# A minibinder's sheet against the helices of a SnoaL-like protein

The starting design was a minibinder of 92 residues that laid four β-strands across a mostly helical patch of its target, a bacterial SnoaL-like domain-containing protein.

Target sequence: MSKIFNEELAVIEAAAIAYLTAFNRADIPAVIATYTDDGVLMGPGRPAAVGKDELAEVYLSVFETVGFDMAYEIKEVVQTSADWAFVRSATEGTETNKATGVVTPAAYQELFLLRKSATGSWQTARYCTSKISP

Starting binder sequence: NGDVDVAVAKRIEVSDDLVVLALTAEFRGVQYRAHAVYEPADDDDDAPKSPRARIRSLRVRPPPPGSDPVDDAELIDAILDVLPDIIEELDN

In silico complex, binder last:
């Protein structure tokens, strides 16, 4: 069976990478812009944040607490319908505790559920990340 | 007095209709951090919302360990007494 080359998969992947790179810069406006209006973050050790108001508050809280220096790897990109896809990724690097300055190694795995908007762009509808034990 | 000292540590304009604030607040000798979400004023509106009505959320962070904190509701009320004036100044 030949592999189907799908240029839309590249666009879907780019939408996840836009999030990952904005996050690594601590760029809150850019991070929020990657989400749908009803987007949901399910982060480790926190209740889900629903919608752009809660998302903005949570990312402010996260970036006040932790500095991140992470490298990303996209593991899979799967389009499940005309307007839905998922991306699975992993990240690893260091976290700096901003209260103490202590730097520790960290690794995460991530799942993006993305939706195609009415204008044809891909945005994150649901995002889940969990910490891999060091 | 029961007055709160609120300062804006950071203002982040996320979009045209969403601003998030990092606040510090000193209330009864204890330092707190808080986050507020508000919508900026719309100069084109004939009947604009008041600054108080534009505040969409206010969340207080846990106080430092070993502090003697007040109840969250009391602190929130104290901040909300002054926050409308603060966001009005920031938007002008």
């Amino acid at each position: 069976m030949s592999k189907i080359f799908n240029e839309e998969l590249a666009v879907i992947e780019a939408a996840a990478i836009a999030y990952l790179t904005a996050f690594n810069r601590a760029d809150i406006p850019a991070v929020i812009a990657t989400y749908t209006d009803d987007g949901v973050l399910m982060g480790p050790g926190r209740p889900a944040a629903v919608g752009k108001d809660e998302l903005a508050e949570v990312y402010l809280s996260v970036f006040e607490t932790v500095g991140f220096d992470m490298a990303y790897e996209i593991k899979e990109v799967v389009q499940t319908s005309a307007d839905w896809a998922f991306v699975r990724s992993a990240t690893e690097g260091t976290e700096t505790n901003k209260a103490t300055g202590v730097v520790t190694p960290a690794a995460y795995q991530e799942l993006f559920l993305l939706r195609k908007s009415a204008t044809g762009s891909w945005q994150t509808a649901r995002y889940c990340t969990s910490k891999i034990s060091p | 007095n029961g007055d709160v000292d609120v300062a804006v540590a950071k203002r982040i304009e996320v979009s045209d209709d969403l601003v998030v604030l990092a606040l510090t607040a000193e209330f009864r000798g204890v330092q707190y951090r808080a986050h507020a979400v508000y919508e900026p004023a719309d100069d084109d509106d004939d009947a604009p919302k008041s600054p108080r009505a534009r505040i969409r959320s206010l969340r207080v962070r846990p106080p430092p360990p070993g502090s003697d904190p007040v109840d969250d509701a009391e602190l929130i009320d104290a901040i909300l007494d002054v926050l409308p004036d603060i966001i009005e100044e920031l938007d002008n």

All structures and binding changes described here came from computational prediction, with nothing measured in the laboratory.

The binder's first two strands supplied nonpolar side chains. On strand 1, I12 rested on target I28 and P29, and V14 on target I32. On strand 2, L18 lay against target K52, while V20 and A22 met target L60.

The other two strands were more polar. On strand 3, R33 formed a salt bridge with target E64, V37 touched target D53, and H35 nestled among target E57, L60, S61 and E64, hydrogen bonding to both glutamates. On strand 4, R56 paired with target D53 and R59 leaned on target E57. Binder R61 hydrogen bonded to target S61, close to the like charge of target R46.

Each round applied one or more swaps to the running best, which at first was this design.

## The arginines of strands 3 and 4

Round 1 made the swap R59→Y, which read as a probable large loss in affinity. Arginine had lain against target E57, whereas the tyrosine variant could not be placed on the target with confidence. A rigid, uncharged ring may have been a poor substitute for a flexible cation beside an acidic helix.

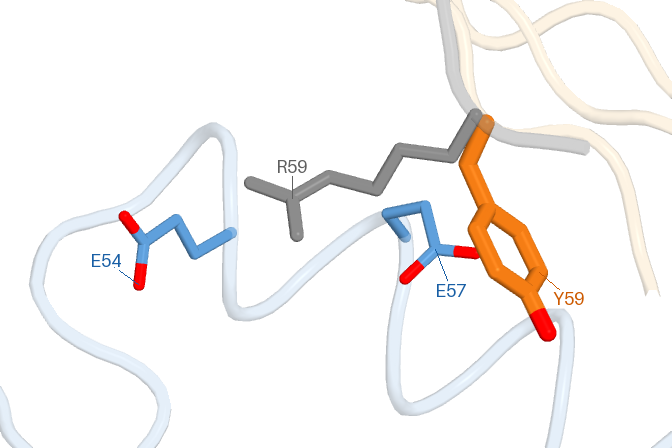
R59→Y overlaid on the earlier pose near target E54 and E57, with the old side chain in gray, the new one in orange and target residues in blue. Dashes in these pictures mark polar contacts in a single prediction; the text goes by what most predictions agree on, which may be fewer bonds.

For this binder, R33→K in round 2 was predicted to hinder binding severely. The salt bridge to target E64 disappeared, lysine found no lasting partner, and the binder sat differently. Since the charge was unchanged, the position probably depended on arginine's longer reach or its broad guanidinium group, which can engage both oxygens of a carboxylate.

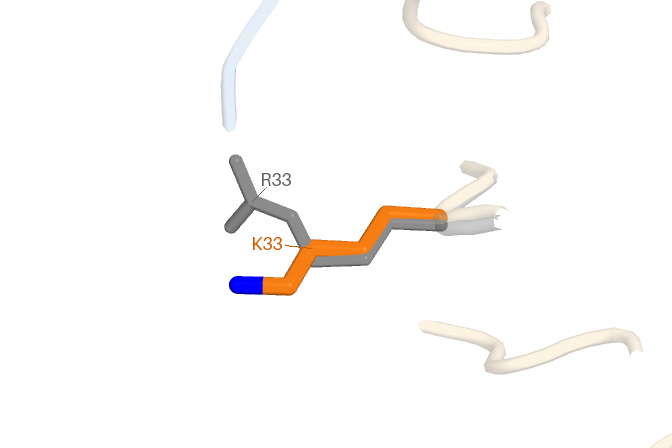
R33→K, with the old binder overlaid on the new pose and no target residue near enough to show.

## The middle strands and a loop

Round 3 evaluated A22→G on strand 2, and the variant was predicted to bind more strongly than the running best. Alanine had pressed against target L60, while glycine only grazed target L60 and E64. Removing the methyl group may have let the sheet settle more comfortably against the helix, although the contacts did not establish a cause. G22 was carried forward.

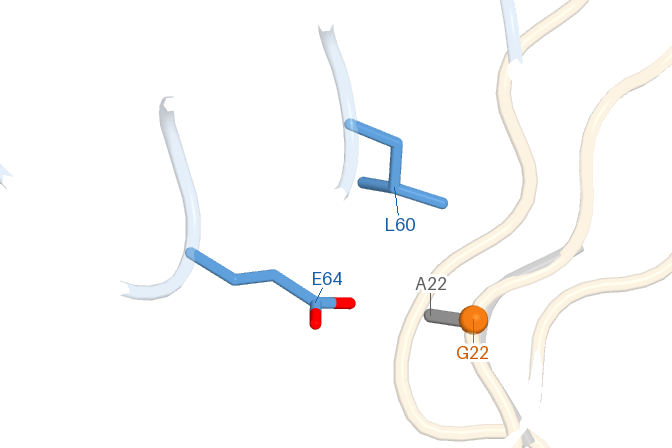
A22→G beside target L60 and E64.

Relative to the running best, G22→A with V37→L in round 4 was expected to bind worse. The restored alanine only brushed target L60 and E64, and leucine lay against target D53 as valine had. Binder S15 and D17 gained polar contacts with target K52, and binder L18 reached target D53. In exchange, binder V20 left target A56, and binder R61 lost a salt bridge to target E57 while escaping target R46. Undoing the previous gain could account for the decline, so leucine could not be blamed separately.

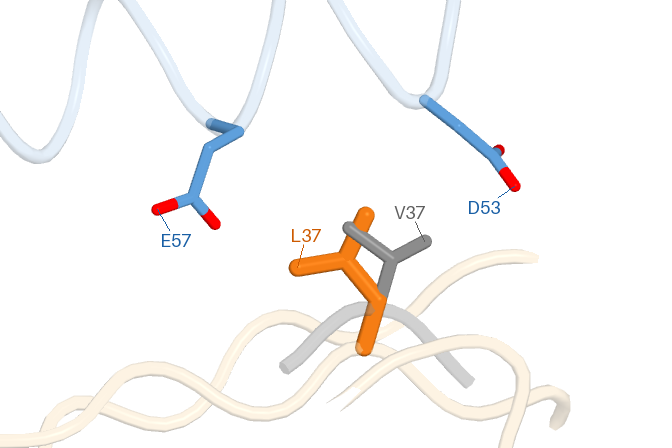
V37→L beside target D53 and E57.

The computed binding call for S67→N in round 5 was essentially no change. This position lay in a binder loop, where neither small polar side chain kept hold of the target. The running best retained serine.

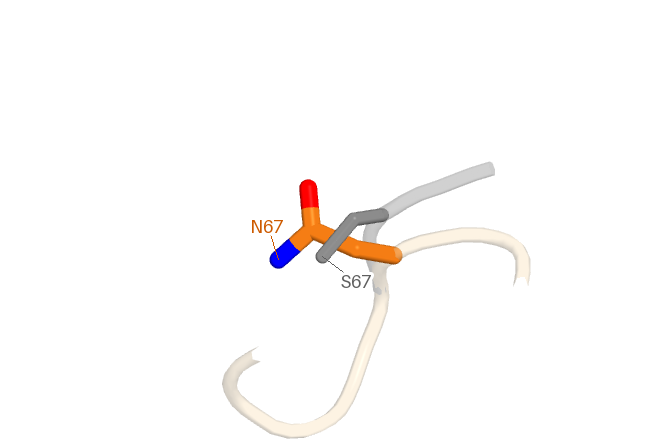
S67→N, with no target residue close enough to appear.

## Along the target's acidic helix

In round 6, the verdict on R33→Y was much poorer predicted binding. Where arginine had paired with target E64, tyrosine offered no positive charge, and no reliable pose emerged. Together with the lysine result, this suggested that the site needed both the charge and the shape of arginine.

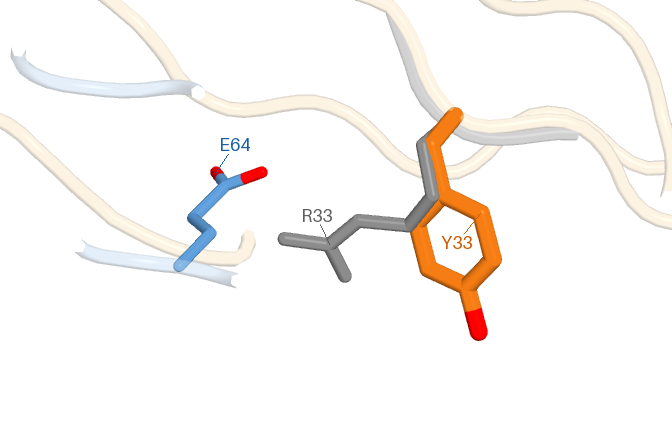
R33→Y overlaid on the earlier pose near target E64.

Round 7 combined R59→K with S67→N, and the prediction read as a gain in affinity. Lysine touched target E57 more lightly than arginine had, and the loop asparagine again made no stable contact. Because S67→N alone had been neutral, lysine was the likelier source of the gain, though a joint effect remained possible. A slimmer cation may have fitted more easily while keeping the attraction to the acidic surface that tyrosine lacked. Both swaps entered the running best.

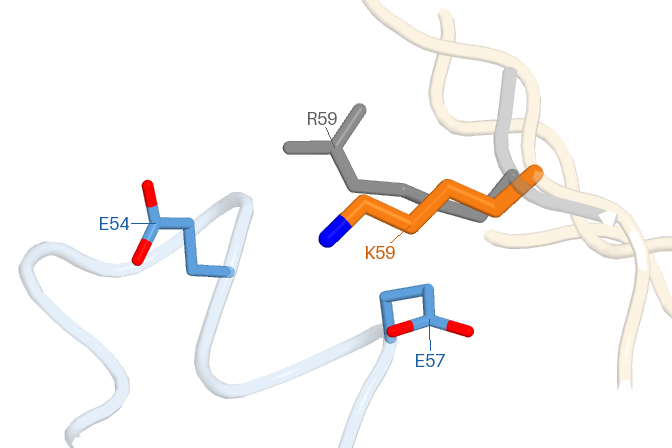
R59→K beside target E54 and E57.

For this binder, K10→R in round 8 was modelled as roughly binding-neutral. Either side chain on strand 1 merely skimmed target L60, a nonpolar residue that offered no charge to pair with. The swap was not kept.

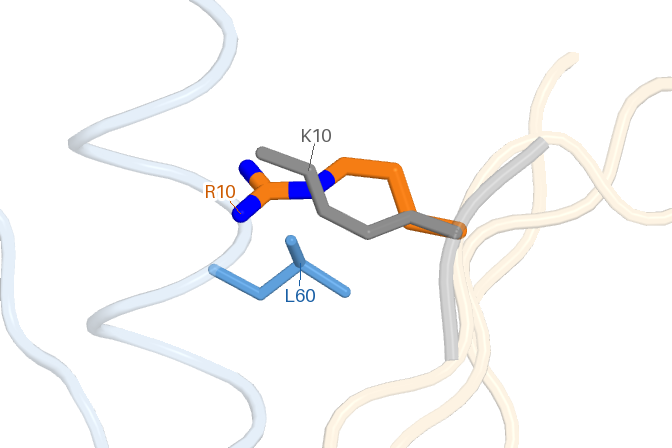
K10→R beside target L60.

Round 9 evaluated V37→T with K59→R, and the variant was predicted to bind more weakly than the running best. Threonine kept valine's contact with target D53, added a hydrogen bond to it and touched target E57. Arginine, in place of lysine's glancing contact, formed salt bridges with target E54 and E57, and binder K10, L18 and V20 gained packing.

However, binder H35 lost its hydrogen bond to target E57 and its packing against target E64, and binder R61 lost its salt bridge to target E57. The new side chains may have competed for a glutamate that was already well served. Their separate effects were unresolved, and neither was retained.

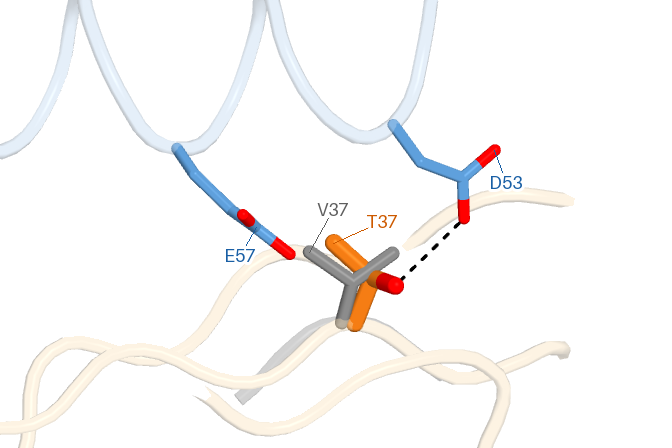
V37→T beside target D53 and E57.

## The nonpolar strands and the margins of the interface

Relative to the running best, Q31→R with A47→E in round 10 was expected to bind about the same. Neither position 31 on strand 3 nor position 47 in a loop engaged the target steadily, before or after. That probably explained why the added charges mattered so little, and both were left behind.

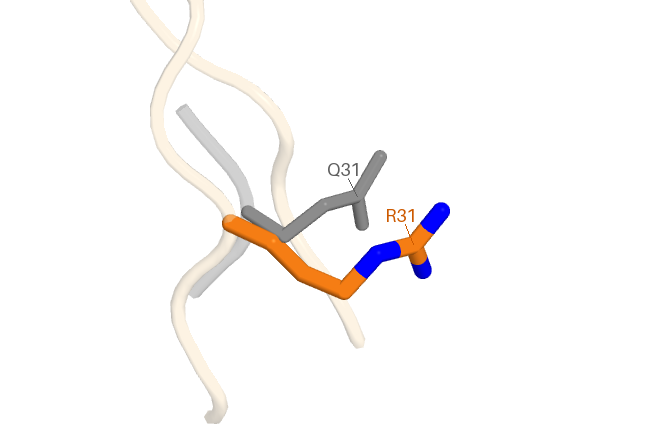
Q31→R, with no target residue within drawing distance.

The predicted binding call for I12→V in round 11 was no real change. Valine rested on target I28 and P29 just as isoleucine had, and binder R61 gained a hydrogen bond to target S61. The nonpolar patch apparently accepted a branched side chain one carbon smaller. Isoleucine stayed in the running best.

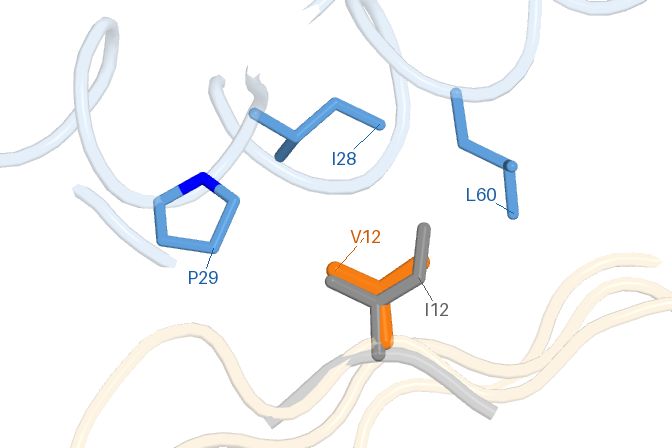
I12→V beside target I28, P29 and L60.

In round 12, the upshot of V30→R with P69→L was that computed binding was largely unaffected. One swap added charge to strand 3 and the other removed a loop proline, but neither site had a persistent target contact in either form. The pair was set aside.

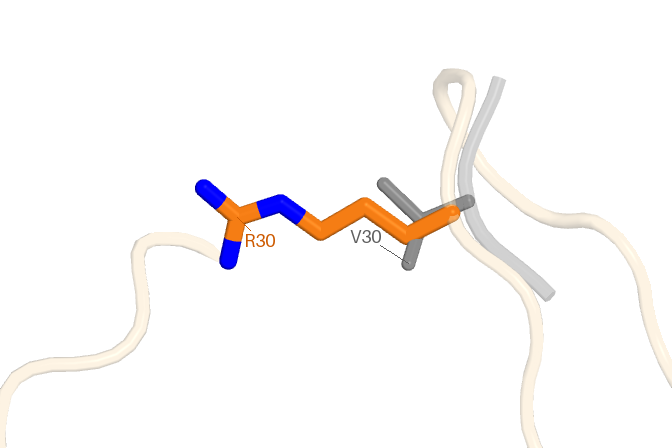
V30→R, with no target residue near enough to be drawn.

Round 13 paired K10→R with L21→M, which read as no real difference in predicted affinity. Arginine now lay more fully against target L60 than lysine had, while methionine on strand 2 grazed that residue much as leucine did. A little more contact here seemed to be worth little, and the running best stood.

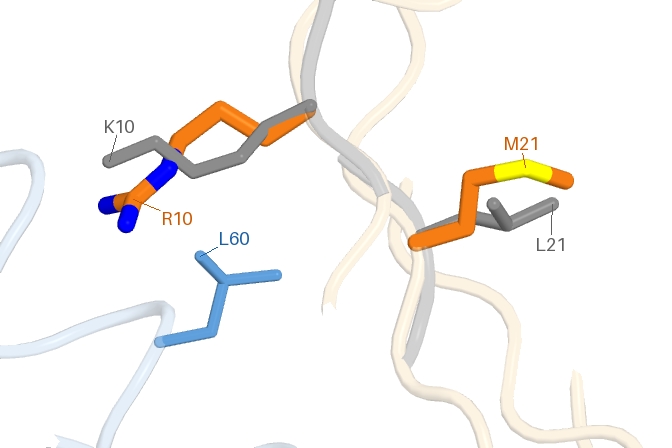
K10→R and L21→M beside target L60.

For this binder, I12→R in round 14 was predicted to hinder binding greatly. The contact with target I28 and P29 was lost, and the binder adopted another pose, with arginine against target V11. A patch that had accepted both isoleucine and valine probably could not accommodate a long, charged group, which is costly to remove from water without a partner.

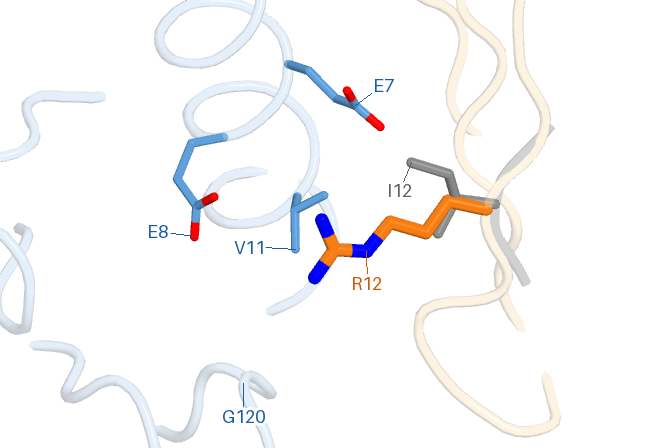
I12→R, with the old binder overlaid on the new pose near target E7, E8, V11 and G120.

## Strand 2 and the loop beyond strand 4

Round 15 evaluated L18→V, and the variant was predicted to bind more weakly than the running best. Valine still touched target K52, and binder V14 gained contact with target A56, so the contacts alone did not explain the loss. Leucine's extra length may have covered the hydrocarbon stem of the target lysine more fully.

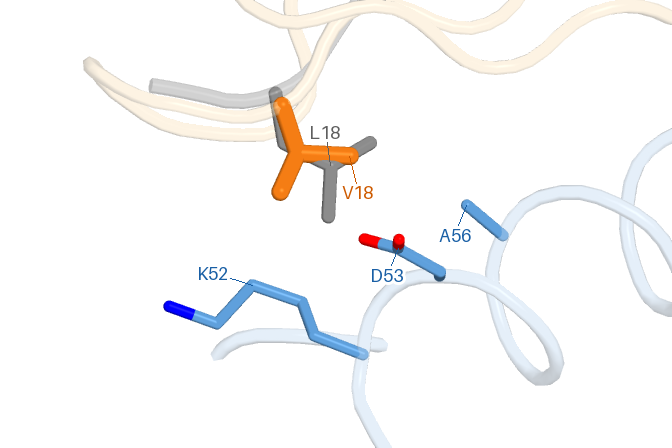
L18→V beside target K52, D53 and A56.

The computed binding call for P63→D in round 16 was no appreciable change. Neither proline nor aspartate held the target from this loop position. Elsewhere, binder K59 settled against target E57, and binder N67 hydrogen bonded to target R46 and the backbone of target G45. Such bonds may do little more than replace bonds to water, and the swap was not adopted.

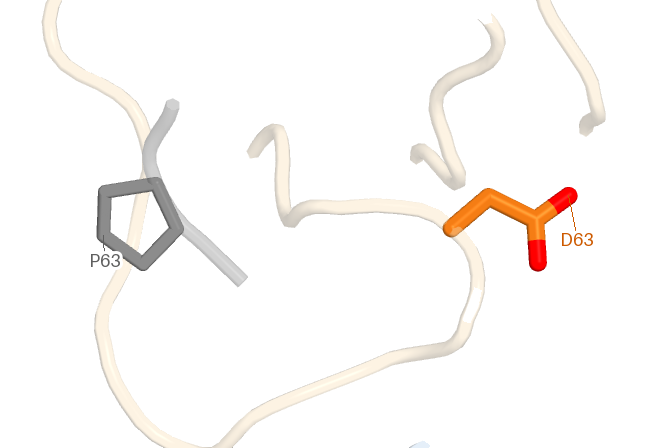
P63→D, with the old binder overlaid on the new pose and no target residue close enough to show.

In round 17, the verdict on L18→E was far poorer predicted binding. Leucine had lain against target K52, but the glutamate variant yielded no trustworthy pose. Although glutamate can pair with lysine, here it gave up nonpolar surface and would have brought negative charge near target D53. The order of leucine, then valine, then glutamate suggested that this target lysine served mainly as a packing surface.

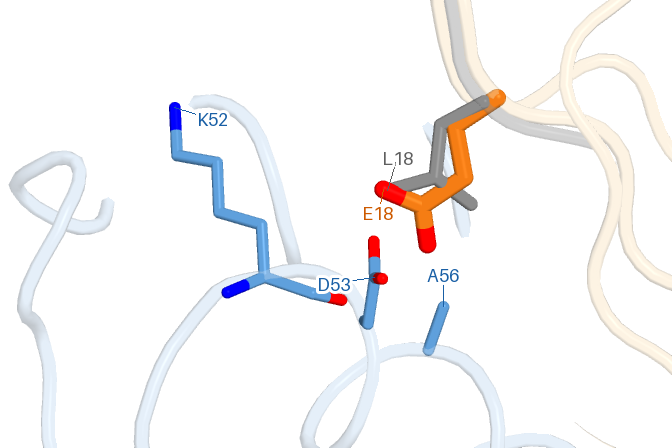
L18→E overlaid on the earlier pose near target K52, D53 and A56.

## The interface as a whole

The best design overall was that of round 7, which carried A22→G, R59→K and S67→N and was predicted to bind better than the starting design.

Final binder sequence: NGDVDVAVAKRIEVSDDLVVLGLTAEFRGVQYRAHAVYEPADDDDDAPKSPRARIRSLKVRPPPPGNDPVDDAELIDAILDVLPDIIEELDN

Its interface was modelled with confidence and kept most of the original contacts. Binder V20 now lay against target A56 as well as L60, and binder R61 formed a salt bridge with target E57 while remaining near target R46.

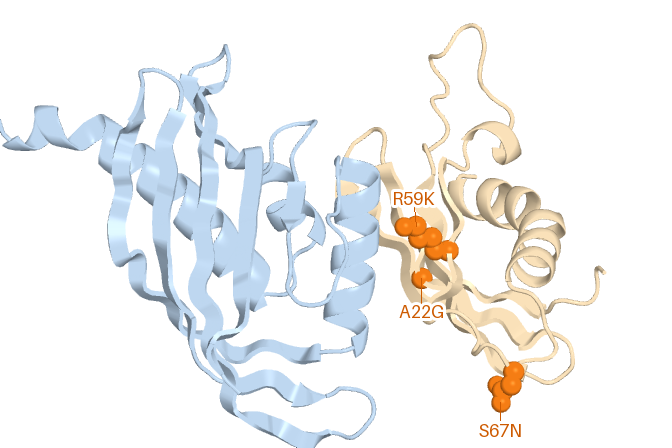
The whole final complex, with the target in pale blue, the binder in pale orange and the side chains that differ from the start as orange spheres.

The predictions favored a sheet with a nonpolar side and a basic side. On the first, they favored isoleucine or valine at binder position 12 for target I28 and P29, and leucine at position 18 for target K52. Binder V14 and V20 completed that surface, though neither was varied. On the second, they favored arginine at position 33 for target E64 and a flexible cation, probably best as lysine, at position 59. Binder H35, R56 and R61, also never varied, supplied the remaining polar network to target D53, E57 and E64. Glycine was preferred to alanine at position 22, and valine remained the choice at position 37, where alternatives were tested only in pairs.

The predictions disfavored arginine at position 12, a shorter or acidic side chain at position 18, tyrosine at position 33 or 59, and even the conservative lysine at position 33. Swaps confined to the loops and margins made little difference, and new polar contacts did not in themselves improve predicted binding. What the predictions favored was keeping the nonpolar anchors and the network around the target's acidic residues intact, with modest trimming of the side chains beside them.